User: The target is a bacterial polymerase beta nucleotidyltransferase domain-containing protein: MRFLSTFEPITHLTLNTALKRGQRLQSFFRKQRVDLVFLHGSLAKDALKPLSDVDIAVLFTTDDYDYKKISEISSKLSKVLNREDIDLAILNHASPLLWMQILCNSKILYCRSQKALKQFRLRAIQKYLATKHLRDTFHHYMEESILRG

The starting minibinder is: MTNKEGALEFMKGGNKLIDKYFNREDISKEKKRSMLKSIYPVLEALSDVEDDEEIDKKAKKLKEKIKERMKELN

The predicted pose of the binder on its target:
């Protein structure tokens, strides 16, 4: 067995391949008490570059999770996707801006139930609708994205 | 500001983004697709959250506009 991390090539990963491989993780995510897993960022746009991090967001069923569980999920994703550069965001306490970004630009890797997905969307929209400043910030974010990419 | 007012504000802003940027030649098709794909999921979520005839009608109309614009980018 050869174990040289500096010699491991960066595996090309398409959106379709990530979604197909992620389907193998259904039982794992359920056991980890995860509600939702999203691909986001450049991968969700099917524009992942070889040196870009693989952006993944996780929503746990409850806030009763620890660093071991996060590390297990990151490690499992890395193995299944054959990428060592997983950027795992935890949605449970993330900013409302990240919630709206996920709502706008993501693909579902895992969904425990349609109820969980509906509740996530409801909470994201409620946070968005509650604050004029957040709405203005998000509109600016969208315009910046179109202009600068 | 009410949930209805916020929803109408979002749809107005989405229409403005499309009207302002969709036909610009200096913006790539890929960025135009990304803009459209960013707006569409929010419209679906608004339909799930607000039981309002005006919101439903405007969201449906904007969704159809987005579908037509996506076809133009193919």
């Amino acid at each position: 067995m050869r174990f040289l991390s500096t010699f491991e090539p960066i595996t090309h990963l398409t959106l379709n391949t990530a979604l197909k491989r992620g389907q193998r993780l259904q039982s794992f995510f359920r056991k980890q008490r995860v509600d939702l897993v999203f691909l986001h960022g450049s991968l969700a746009k099917d524009a992942l570059k070889p040196l870009s991090d693989v952006d993944i967001a996780v929503l746990f069923t409850t806030d009763d999770y620890d660093y071991k569980k996060i590390s297990e999920i990151s490690s499992k994703l890395s193995k299944v996707l054959n990428r060592e550069d997983i950027d795992l965001a935890i949605l449970n306490h993330a900013s409302p801006l990240l919630w709206m970004q996920i709502l706008c630009n993501s693909k579902i890797l895992y969904c425990r139930s349609q109820k969980a997905l509906k509740q996530f969307r409801l909470r994201a929209i409620q946070k968005y609708l509650a604050t004029k400043h957040l709405r203005d910030t998000f509109h600016h974010y969208m315009e910046e994205s179109i202009l600068r990419g | 500001m009410t949930n209805k007012e916020g929803a109408l504000e979002f749809m107005k802003g989405g229409n403005k983004l499309i009207d302002k940027y969709f036909n610009r030649e200096d913006i790539s098709k890929e960025k135009k697709r990304s803009m459209l794909k960013s707006i569409y999921p929010v419209l679906e979520a608004l339909s799930d959250v607000e039981d309002d005839e005006e919101i439903d009608k405007k969201a449906k109309k904007l969704k159809e506009k987005i579908k037509e614009r996506m076809k133009e980018l193919n």

How does it sit?

Expert: Two binder helices lie against a largely helical site. In the first, Glu9 forms salt bridges with target Lys132 and Arg135, Phe10 meets target Tyr128, and Lys20 and Tyr21 engage target Glu143. The second runs from target Gly149 past Cys104 to Ile125 and Leu122. All structures and binding outcomes here are computed predictions, not measurements.

User: Is Lys32Val likely to hurt the interaction?

Expert: No, predicted binding stays about the same. Neither side chain makes steady contact with the target from this second-helix position, so the starting design stays.

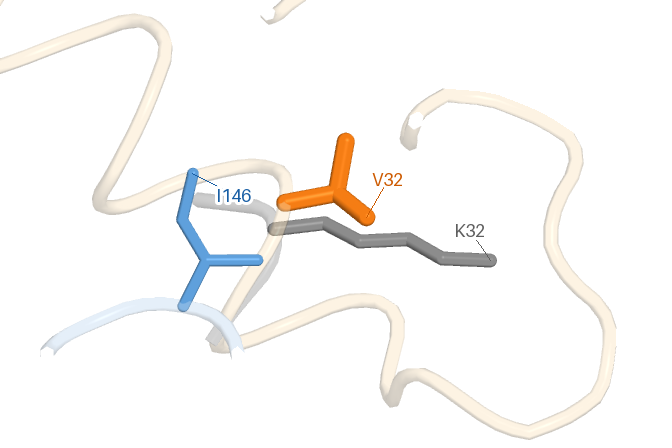
Lys32Val near target Ile146, with the old side chain gray, the new one orange and target residues blue. The close-ups each come from a single predicted structure, whose polar contacts are dashed; some don't hold up in repeat predictions, and the text doesn't count them.

User: Is Asp48Pro an improvement or a regression?

Expert: Neither; it is predicted to perform on par. Aspartate only grazes target Lys118, and proline has no lasting contact. Proline can strain a helix, but no clear cost appears here.

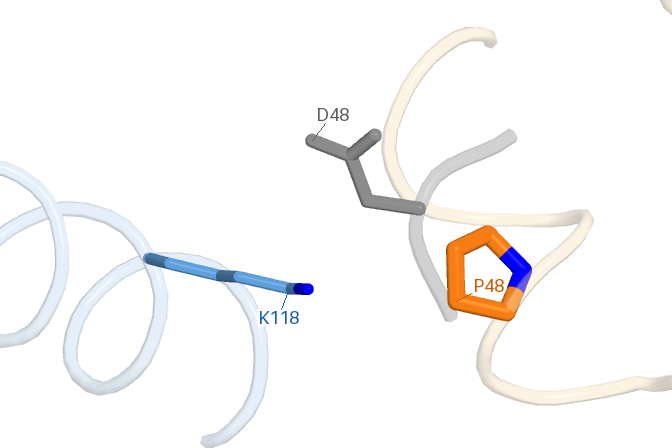
Asp48Pro with target Lys118.

User: Phe10Lys: good idea or bad idea?

Expert: Bad idea; predicted binding drops. Phenylalanine rests against target Tyr128, while the lysine variant cannot be placed with confidence. A charge probably suits this greasy patch poorly.

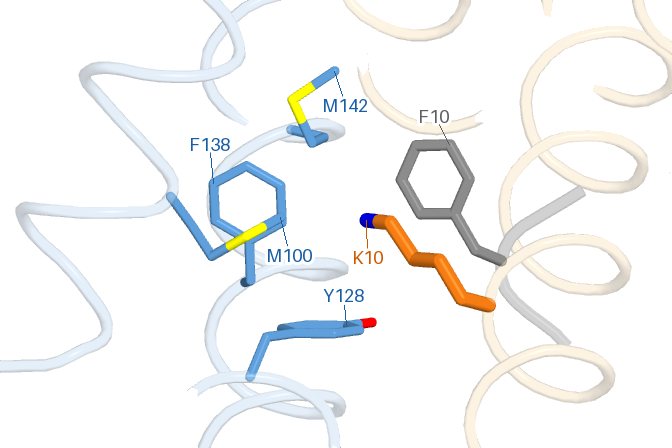
Phe10Lys with target Met100, Tyr128, Phe138 and Met142.

User: Would Ala45Val weaken binding?

Expert: No, it is expected to hold steady. Valine keeps alanine's contact with target Ile125 and also reaches Arg121, without evident benefit.

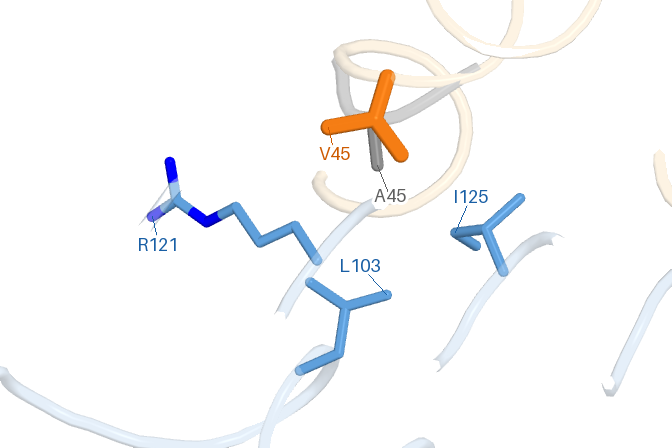
Ala45Val with target Leu103, Arg121 and Ile125.

User: How does Ser34Trp+Val42Phe compare with the best design so far?

Expert: About level in the predictions. Ser34 only brushes target Lys45, whereas tryptophan covers Tyr141, Met142, Ser145 and Ile146. Phe42 keeps target Ile125 and adds Met100, Tyr128 and Leu129. Binder Ser38 gains a contact, but Ile39 and Ala45 lose theirs, so gains and losses may cancel.

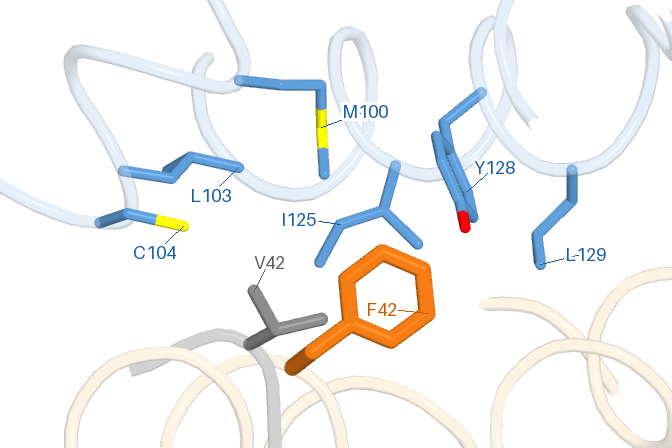
Val42Phe with target Met100, Ile125, Tyr128 and Leu129.

User: Is Gly6Tyr a good idea?

Expert: No, modelled binding falls. Glycine sits just within reach of target Leu129, and tyrosine yields no reliable bound arrangement. The first helix may lack room for a ring here.

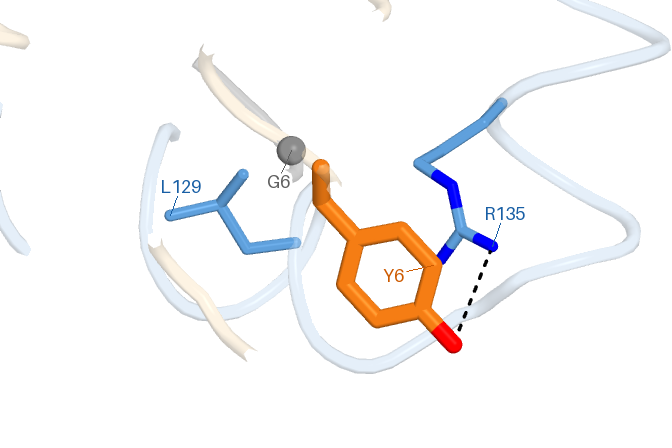
Gly6Tyr with target Leu129 and Arg135.

User: Does Asn3Val harm the interaction?

Expert: No, the prediction is essentially unchanged. Asparagine leans on target Leu129 and valine only skims it, suggesting this contact matters little.

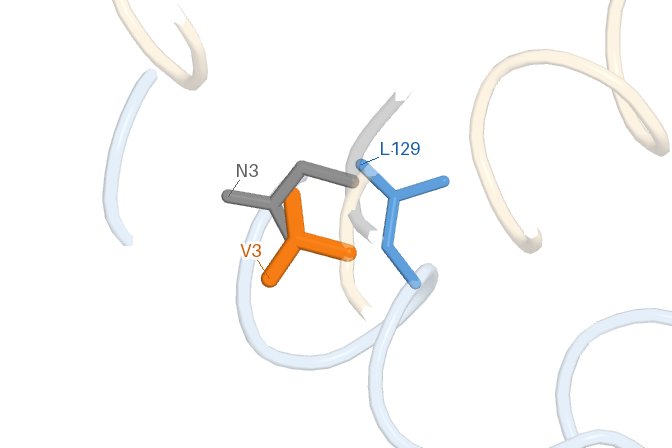
Asn3Val with target Leu129.

User: Is Pro41Ile+Val49Tyr a step forward or back?

Expert: A large predicted step forward, and it becomes the best design so far. Proline hardly reaches target Leu103, while isoleucine nestles against Leu103 and Cys104. Tyr49 keeps valine's contacts with target Leu122 and Ile125 and extends to Gln126 and Leu129. Binder Ser38 now hydrogen-bonds to the target's Cys104 backbone, and Val42 meets target Met100 and Phe138. Fuller nonpolar coverage and a more regular helix could both help, but neither mutation can be credited alone.

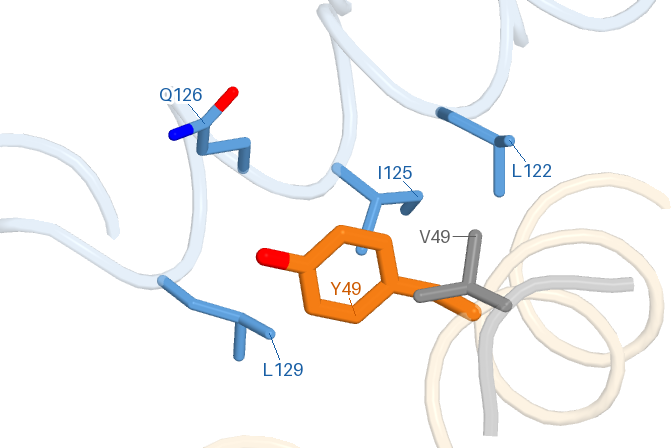
Val49Tyr with target Leu122, Ile125, Gln126 and Leu129.

User: On top of that pair, is Ser34Met+Val42Ile good or bad?

Expert: Bad; predicted binding drops sharply. Methionine firms up serine's faint contact with target Lys45, and Ile42 adds target Cys104 to Met100 and Phe138. Binder Glu9 settles against target Arg135, but Ser38 loses its hydrogen bond. Either mutation could be responsible.

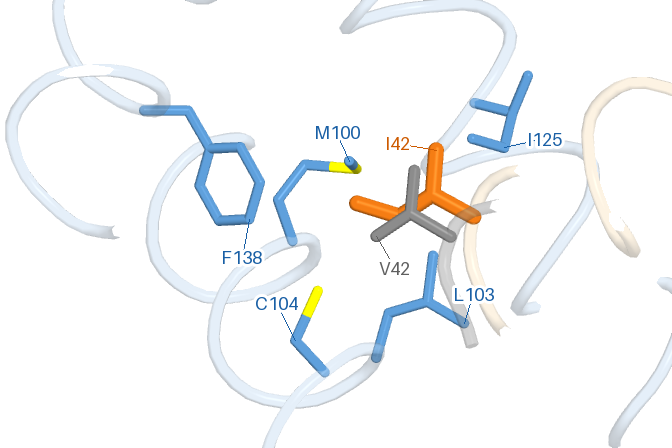
Val42Ile with target Met100, Cys104 and Phe138.

User: Is Ile41Val+Val42Ile likely to hurt?

Expert: Yes, it is predicted to hurt greatly. The shorter Val41 keeps target Leu103 but loses Cys104, which Ile42 again touches. Both this round and the previous one include Val42Ile, making it a suspect.

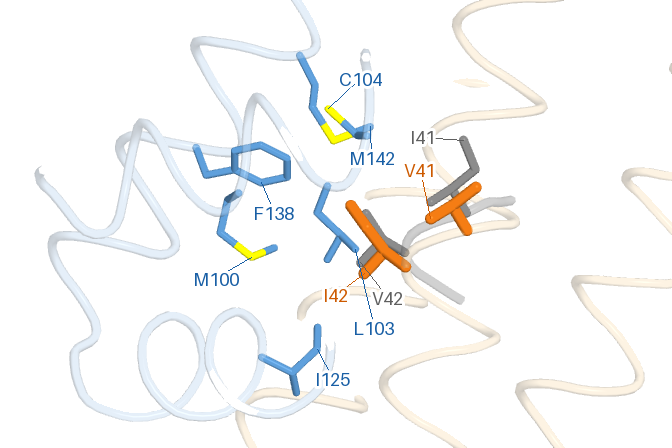
Ile41Val+Val42Ile with target Met100, Leu103, Cys104 and Phe138.

User: Is Lys31Arg an improvement or a regression?

Expert: A predicted improvement, carried forward into the best design so far. Lysine lies against target Ile146, whereas arginine hydrogen-bonds to the backbone of Ile146 and Leu147 and contacts Gly149. Its guanidinium group probably suits the exposed carbonyls where this target helix ends.

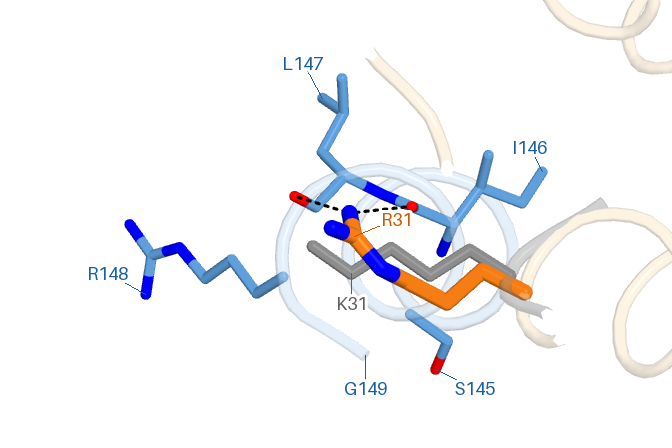
Lys31Arg with target Ile146, Leu147 and Gly149.

User: Glu25Asp+Asp48Glu: good idea or bad?

Expert: Neither, really; predicted binding holds steady. Loop position 25 has no stable target contact either way. Asp48 grazes target Leu122, and the longer glutamate rests against Lys118 and Leu122, to no clear advantage.

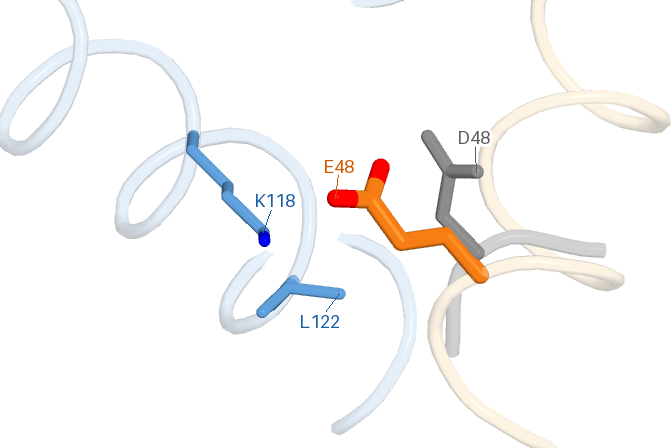
Asp48Glu with target Lys118 and Leu122.

User: Would Asp48Glu hurt on its own?

Expert: No, it is expected to bind about as well. Glutamate now only brushes target Lys118 and Leu122, and binder Phe10 loses a contact with target Met142. The best design so far keeps aspartate.

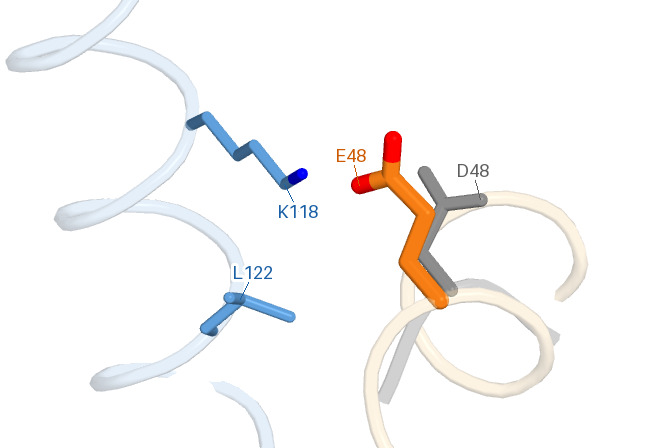
Asp48Glu with target Lys118 and Leu122.

User: Does Val42Ile+Asp48Glu improve on the best design so far?

Expert: No, it is a large predicted regression. Glu48 behaves as before, while Ile42 again adds target Cys104. Binder Glu9 and Ile39 gain contacts, and Phe10 loses target Met142. Since Asp48Glu alone is neutral, Val42Ile is the likely cause. Size alone is an incomplete explanation, because phenylalanine was tolerated alongside Trp34 in the starting design. Isoleucine's shape may fit poorly here.

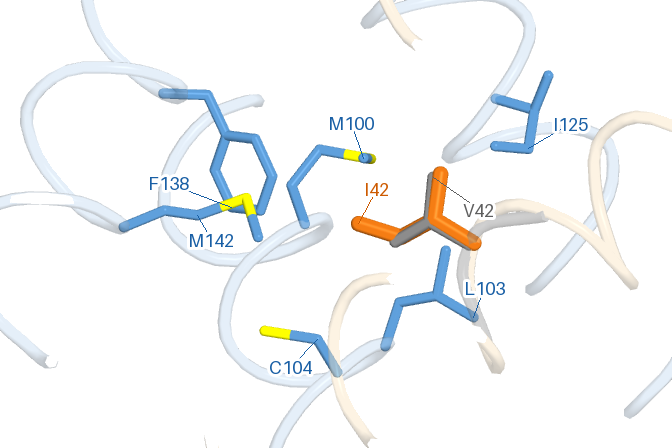
Val42Ile with target Met100, Cys104 and Phe138.

User: Good or bad for binding: Phe10Thr+Val42Ile?

Expert: Bad; computed binding declines. Phenylalanine spans target Tyr128 and Met142, while threonine touches and hydrogen-bonds to Tyr128 but gives up Met142. Ile42 again reaches target Cys104, and its presence obscures threonine's own effect.

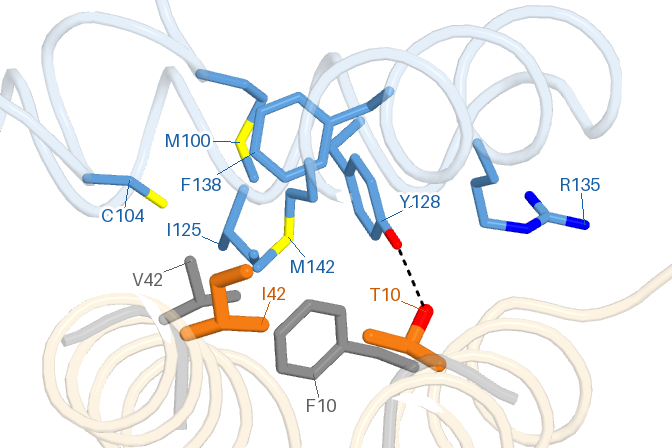
Phe10Thr+Val42Ile with target Cys104, Tyr128, Phe138 and Met142.

User: Is Leu46Gln likely to damage the interaction?

Expert: Yes, severely, according to the prediction. Glutamine touches the same target residues as leucine, Ile125 and Leu129, while binder Val42 loses target Phe138. Burying a polar amide against these hydrocarbon side chains is probably costly.

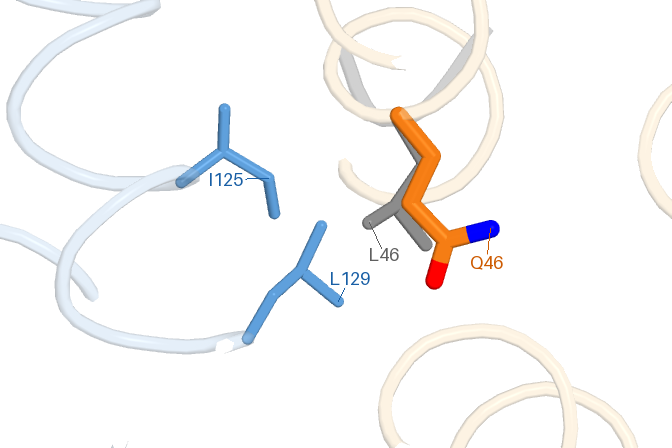
Leu46Gln with target Ile125 and Leu129.

User: Which design is best overall?

Expert: The one carrying Lys31Arg+Pro41Ile+Val49Tyr, which has a confidently modelled interface and is predicted to bind far better than the start: MTNKEGALEFMKGGNKLIDKYFNREDISKERKRSMLKSIYIVLEALSDYEDDEEIDKKAKKLKEKIKERMKELN

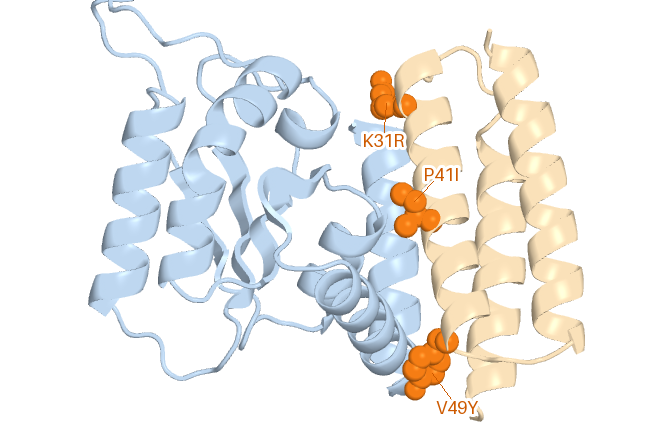
The final complex, with the target pale blue, the binder pale orange and side chains that differ from the start as orange spheres.

User: What does this target want from a binder?

Expert: The predictions favor a nonpolar face on the binder's second helix: Ile41 against target Leu103, Val42 against Met100 and Phe138, Leu46 against Ile125 and Leu129, and Tyr49's ring spanning Leu122 to Leu129. Ile41 and Tyr49 are supported only as a pair. On the first helix, they favor Phe10 against target Tyr128 and Met142, and Arg31 on the second offers hydrogen bonds to the target backbone at Ile146 and Leu147.

Binder Ser38 bonds to the target's Cys104 backbone, Glu9 pairs with target Lys132 and Arg135, and Leu17, Lys20 and Tyr21 surround target Glu143, though none of these is tested by mutation.

The predictions argue against tyrosine at binder position 6, lysine at 10, isoleucine at 42 and glutamine at 46, while positions 3, 32, 45 and 48 tolerate the changes tried. Extra contacts alone do not ensure better predicted binding; shape and polarity need to suit the patch they meet.